# Nanobody substitutions at the surface of HypA

The binder covers a helix face, a neighbouring strand and the loop that follows that strand on HypA, a hydrogenase maturation factor from Synechococcus sp. All structures and binding outcomes here come from computation, not measurement.

Target sequence: MHETDMTRALIQTLRDWWQSQPGQPQIARVHLVVGQFTCVEPASLTFAYAAQTQGTFLQGSQLVIRETPLIAYCHPCGQEYKPEIGRRYACPNCGSPMEEIRSGRELKIDYIEIDYIECSTNFTPPAQPEVA

Starting nanobody, 122 residues: QVQLQESGGGSVQPGGSLTLSCAASGYISDIDRIGWFRQAPGKENEGVAAIRLDNGATTYADSVKGRFTISRDNAKDTVYLRMNSLKPEDTAIYYCASRTRRVSLDEPAGYWGQGTQVTVSS

In silico complex, binder last:
């Protein structure tokens, strides 16, 4: 359910970009960054993506997920540490509460990969700049 | 960000030769290929030649096969178009252009140079 709604939003973001591009670029892979400190299960998101892209401009494309660890910074100790999700969030050295999160809250499209037709000199350029 | 700068254009007699250069700078690892396009007065842009940066594979328009050669300096992120046996119909502004392999949704998918004039006339 939650991943289904997120997948719908992801696809709409890709559609808006795709519609703004000259030509009709074929998207091969969508690289997504998902942090451990989110409510998102990568496997569920991948399943929803595969189901929702059938019969669309994203047909045959692959969702590639990079999971980022939860990393916090302890100011009194001056160092990063890795909280135990679901158990202990405080610094294991000094016990300071988790205040600064350096990694693990990401939920974003990192980049996409475009399939290009290999046998033509007529590649699809962006719009030419105006001549000054 | 990637910047492309063409050079090497000029005037030449039919049958002559010129070599164009396209110097690329910035985040070159994002570029899939670099190609040459040309636009003659009153005509649409046409692709001339392209080279893939990952494997060096080249492609050419039929109108220039056997006369033009695209190549890459393996150390300098520079692409060359050697043009031999030039004809008046080759007269155009020549642009190099790139397409990115990895596309951020906040940035353009590729980049163009500003162009260099090639004139072939008797």
């Amino acid at each position: 359910m939650h991943e289904t709604d997120m997948t719908r939003a992801l696809i709409q973001t890709l559609r808006d970009w795709w519609q703004s591009q000259p030509g009709q670029p074929q998207i091969a892979r969508v690289h997504l960054v998902v942090g451990q400190f989110t409510c998102v299960e990568p496997a569920s998101l991948t399943f929803a993506y595969a189901a929702q892209t059938q019969g669309t401009f994203l047909q045959g494309s692959q969702l590639v997920i990079r999971e980022t660890p939860l990393i916090a910074y302890c100011h009194p100790c001056g160092q990063e540490y890795k909280p135990e999700i679901g158990r202990r969030y405080a610094c294991p050295n000094c016990g300071s509460p988790m205040e600064e999160i350096r990694s693990g809250r990401e939920l974003k499209i990192d980049y996409i990969e475009i399939d290009y037709i290999e046998c033509s000199t007529n590649f699809t350029p962006p719009a030419q700049p105006e001549v000054a | 960000q990637v910047q492309l700068q063409e050079s090497g254009g000029g005037s030449v007699q039919p049958g002559g030769s010129l070599t164009l250069s396209c110097a690329a700078s910035g985040y070159i690892s994002d570029i899939d290929r670099i190609g040459w396009f040309r636009q003659a007065p009153g005509k649409e842009n046409e692709g001339v030649a392209a080279i893939r940066l990952d494997n060096g594979a080249t492609t050419y328009a039929d109108s220039v096969k056997g006369r033009f050669t695209i190549s890459r300096d393996n150390a300098k992120d520079t692409v060359y178009l050697r043009m031999n046996s030039l004809k008046p119909e080759d007269t155009a502004i020549y642009y190099c252009a790139s397409r990115t392999r990895r596309v951020s949704l906040d940035e353009p998918a590729g980049y163009w140079g500003q162009g260099t004039q090639v004139t072939v006339s008797s």

Numbering runs sequentially along each chain and follows no antibody scheme. Each candidate is compared with its parent, the best design so far. Substitutions are always in the binder.

## 1. A97G and R102Y

In CDR3, A97 rests on target F123 and R102 on target Y111. After these substitutions, the binder is expected to bind about as before.

The pose shifts, and G97 has no steady contact. Y102 keeps target Y111 and adds E113, while binder W112 gains target F123 but loses a hydrogen bond to the P126 backbone. Gains and losses may cancel.

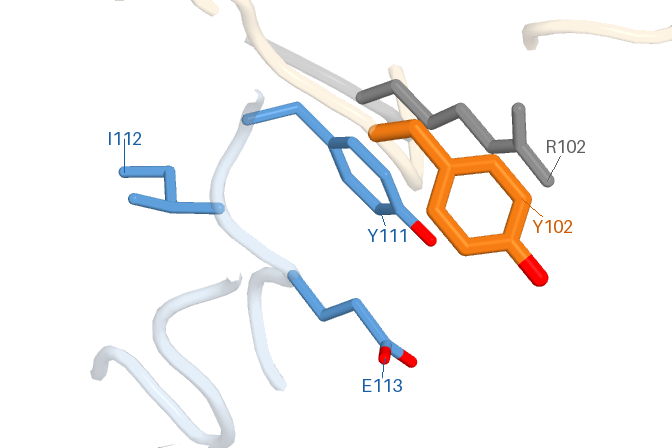
R102Y beside target Y111, I112 and E113, with the old side chain gray, the new one orange and target residues blue. Throughout, dashed lines are the polar contacts of just the one model drawn; the description keeps to bonds found in a majority of the models.

## 2. I34F and R102Y

I34 in CDR1 has no steady target contact, and R102 lies against target Y111. The pair is predicted to be roughly neutral for binding.

F34 also stays off the target. Y102 again reaches target E113, while binder V103 loses its packing against target I112. The extra reach brings no evident benefit.

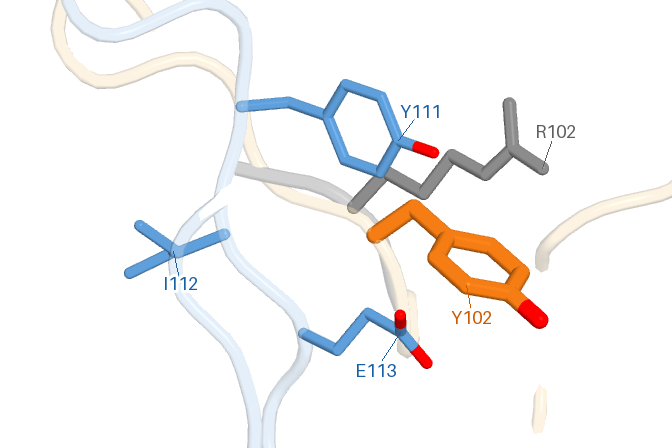
R102Y with target Y111, I112 and E113.

## 3. R99L and L105S

R99 contacts target Y116 and F123, while L105 nestles among target W17, I109 and I112. There is reason to expect that these substitutions make binding weaker.

No reliable pose emerges. Serine is probably too small and polar for that hydrophobic patch, though R99L could also be responsible.

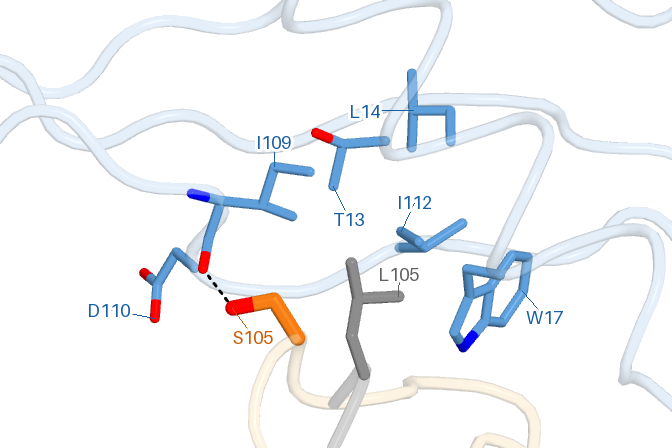
L105S near target W17, I109 and I112.

## 4. D32E and R102P

D32 in CDR1 leans on target Y116, and R102 on target Y111. This candidate shows a predicted loss in affinity.

Its placement is too uncertain to assign contacts. Proline may distort the backbone next to binder V103, which pairs with the target strand, but the longer acid at 32 cannot be excluded.

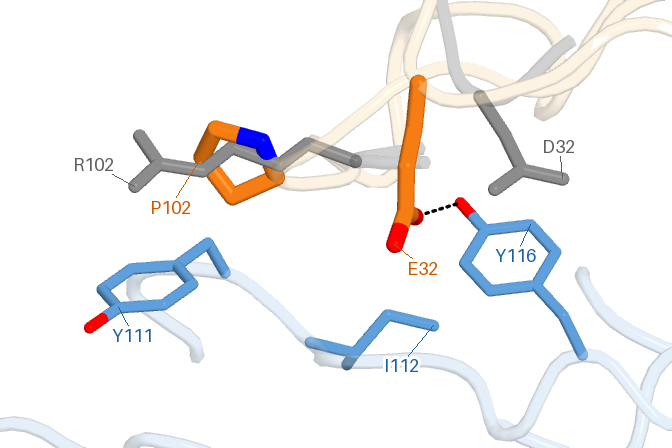
R102P and D32E with target Y111, I112 and Y116.

## 5. D32Y and R102L

The same two residues, touching target Y116 and Y111 respectively, become tyrosine and leucine. Modelled binding is essentially unaffected.

Y32 retains target Y116, and L102 covers Y111 and E113. Binder R99 loses target F123, and binder V103 stops packing against target I112. Neither original charge appears essential.

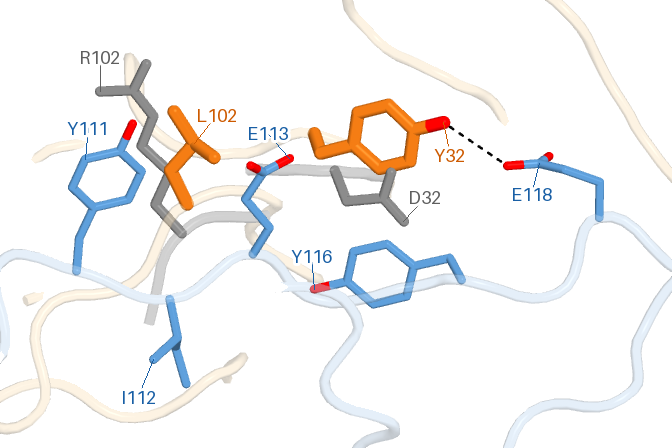
R102L and D32Y with target Y111, E113 and Y116.

## 6. R101Y and L105F

R101 only grazes target I112, E113 and I114, whereas L105 sits against target W17, I109 and I112. Predicted binding is weakened relative to the parent.

The model finds no dependable pose. Phenylalanine is hydrophobic, but its rigid ring may fit poorly where leucine sits. The share due to R101Y is unknown.

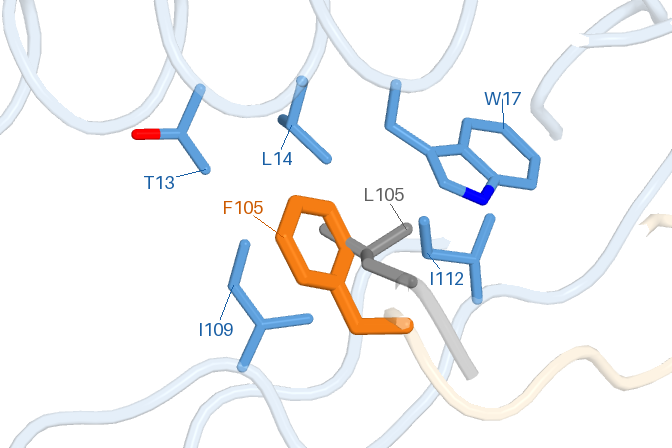
L105F near target W17, I109 and I112.

## 7. R102L and L105F

R102 meets target Y111, and L105 occupies the patch beside target W17. After both substitutions, the binder is predicted to bind more loosely.

The pose is again uncertain. Since R102L is tolerated in candidate 5 and L105F also appears in candidate 6, suspicion falls on the phenylalanine.

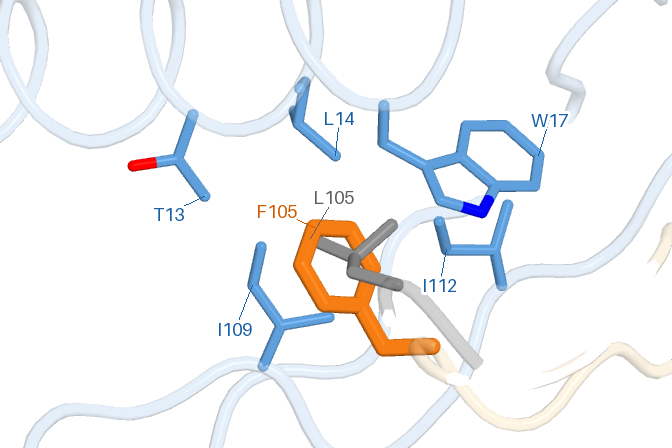
L105F among target L14, W17, I109 and I112.

## 8. R99Y and P108R

R99 lies against target Y116 and F123, while P108, also in CDR3, has no steady contact. The pair is predicted to be favorable for binding, and this candidate becomes the parent.

Y99 packs against target Y116, and R108 merely brushes target Q21 and A127. Target W17 gains a backbone hydrogen bond from binder E107 and packing from binder A109, though some contacts with target F123, I112 and P126 disappear. Aromatic packing may help, or removing proline may let the loop settle against the helix; the two effects cannot be separated.

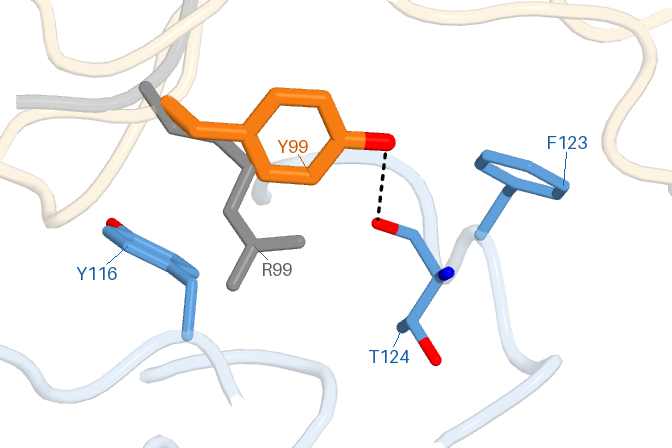
R99Y with target Y116, F123 and T124.

## 9. T100L and R101K

In the new parent, T100 hydrogen-bonds through backbone to target Y116, and R101 pairs backbone to backbone with target I114. There is reason to expect that these substitutions make binding stronger, so both are carried forward.

L100 and K101 preserve those bonds, and binder L105 now also reaches target L14. The loop may sit slightly differently, but the contacts do not clearly explain the gain.

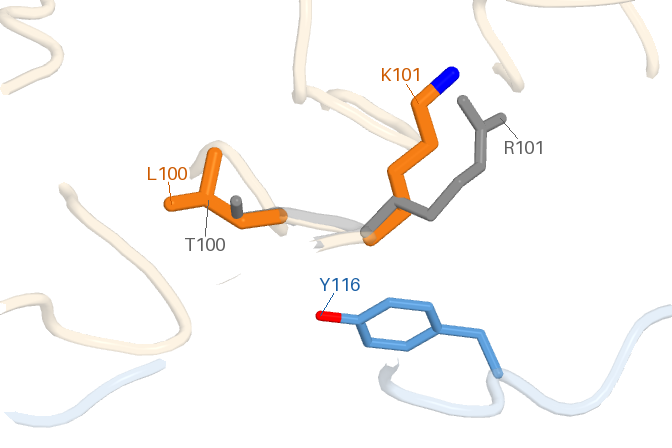
R101K and T100L near target Y116.

## 10. D32Y and L105P

D32 touches target Y116, and L105 contacts target L14, W17, I109 and I112. The prediction for this candidate is little change in affinity.

Y32 keeps target Y116 and adds a hydrogen bond to E118. P105 retains only target I109, and binder R33, Y99 and A109 each lose packing. Compact, nonpolar proline may be tolerable here, or the new bond may offset its cost.

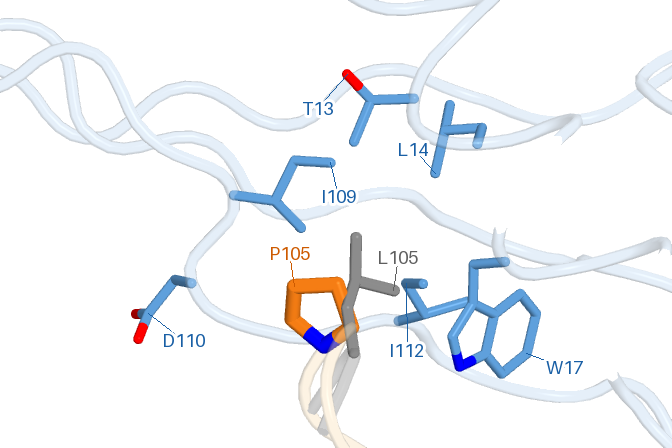
L105P near target W17, I109 and I112.

## 11. D32T and L105R

D32 again starts on target Y116, and L105 in its hydrophobic patch. With threonine and arginine in their places, predicted binding suffers greatly.

T32 holds on to target Y116. R105 contacts target T13 and I109 but gives up L14, W17 and I112. Proline loses those too at little apparent cost, so the likelier problem is a long, charged side chain on a nonpolar surface. D32T may contribute.

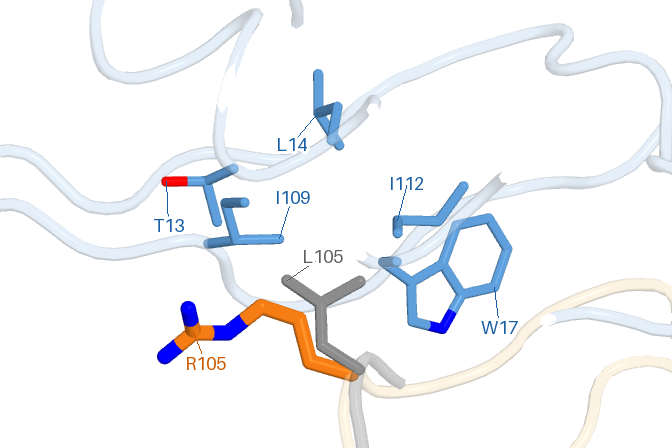
L105R near target T13, W17, I109 and I112.

## 12. S104T and G110V

In CDR3, S104 skims target W17, D110 and Y111, and G110 skims target P22. Computed binding improves relative to the parent, which this candidate replaces.

T104 makes the same faint contacts, V110 lightly touches target P22, Y116 and P126, and binder L105 loses target L14. These contacts offer little explanation. Both new residues are beta-branched and might steady the loop.

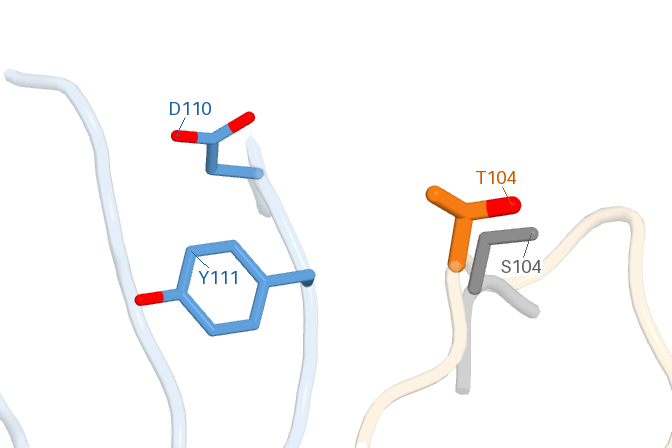
S104T beside target D110 and Y111.

## 13. D32Y and N55D

D32 rests on target Y116, while N55 in CDR2 makes no steady contact. After these substitutions, the binder is expected to bind much as before.

D55 stays clear of the target, and Y32 again packs on target Y116 and hydrogen-bonds to E118. That bond may be worth little if water competes for it, which also weakens the case for compensation in candidate 10.

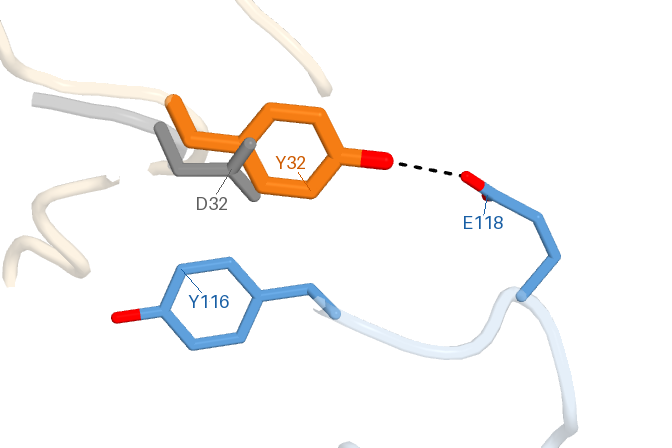
D32Y with target Y116 and E118.

## 14. R102L and V103P

R102 contacts target Y111. V103 packs against target W17, I112 and I114, and pairs with the I112 backbone. These substitutions are predicted to be strongly unfavorable for binding.

No credible pose remains. R102L is tolerated on an earlier parent, so V103P is the likelier cause: proline lacks the amide hydrogen used in strand pairing.

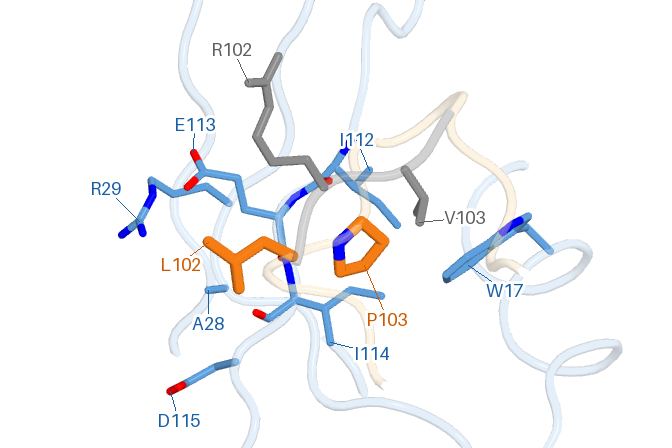
V103P and R102L laid onto the parent's pose, with target W17, I112, E113 and I114.

## 15. R108L and V110L

R108 just reaches target Q21, and V110 brushes target P22, Y116 and P126. There is reason to expect binding that is neither clearly stronger nor weaker.

Both leucines pack against target P22. Binder E107 gains a backbone hydrogen bond to target Q21, and binder A109 trades target W17 for I114. Binder V103 and L105 stop packing against target I112, so contact seems to be redistributed without net benefit.

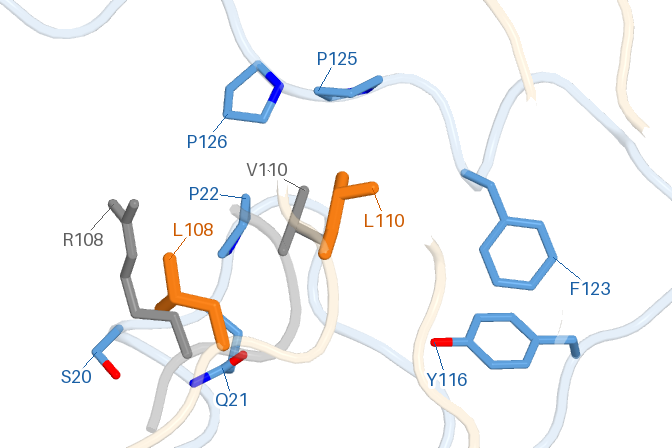
V110L and R108L near target Q21, P22, Y116 and P126.

## 16. T59V and T104N

T59 in CDR2 lies against target T121, and T104 grazes target W17, D110 and Y111. This candidate shows no appreciable change in predicted affinity.

V59 moves to target S120 and F123, N104 remains peripheral, and binder W112 loses target P22. Neither position appears to need threonine specifically.

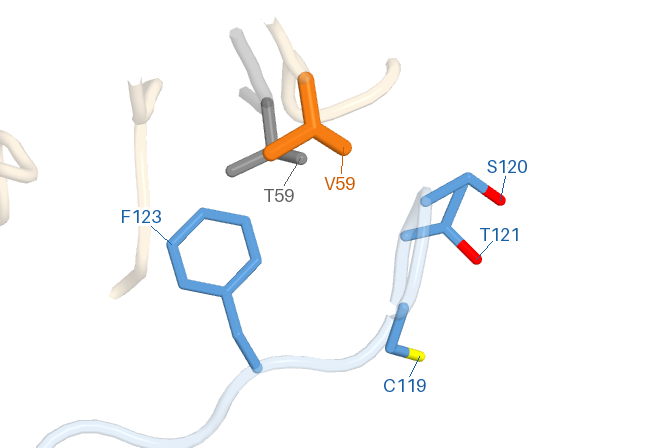
T59V with target S120, T121 and F123.

## The best design

Candidate 12 is the best overall, carrying R99Y, T100L, R101K, S104T, P108R and G110V. Its predicted binding is far better than that of the starting design, with moderate confidence in the modelled interface.

Final sequence: QVQLQESGGGSVQPGGSLTLSCAASGYISDIDRIGWFRQAPGKENEGVAAIRLDNGATTYADSVKGRFTISRDNAKDTVYLRMNSLKPEDTAIYYCASYLKRVTLDERAVYWGQGTQVTVSS

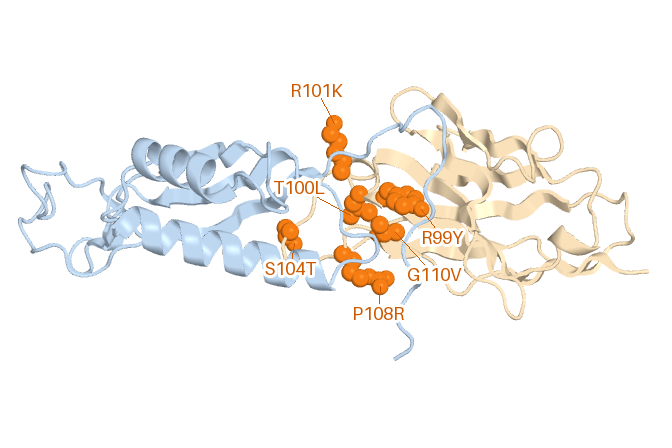
The final complex, with the target pale blue, the binder pale orange and side chains that differ from the start as orange spheres.

## What HypA wants from a binder

The predictions favor a CDR3 that pairs with the target strand, with binder positions 100, 101 and 103 making backbone hydrogen bonds to target Y116, I114 and I112. Binder V103, L105 and A109 supply modest nonpolar side chains around target W17. Tyrosine at binder 99 suits target Y116, and the framework's F37, Q39 and W112 hold the target tail from P126 to P129. The retained substitutions arrive in pairs, so none earns individual credit.

Binder position 32 accepts aspartate or tyrosine, and 102 accepts arginine, tyrosine or leucine, but added contacts there bring no predicted gain. The predictions argue against proline at 103 and possibly 102. At 105 they favor a compact aliphatic residue, leucine or perhaps proline, and disfavor candidates carrying serine, phenylalanine or especially arginine.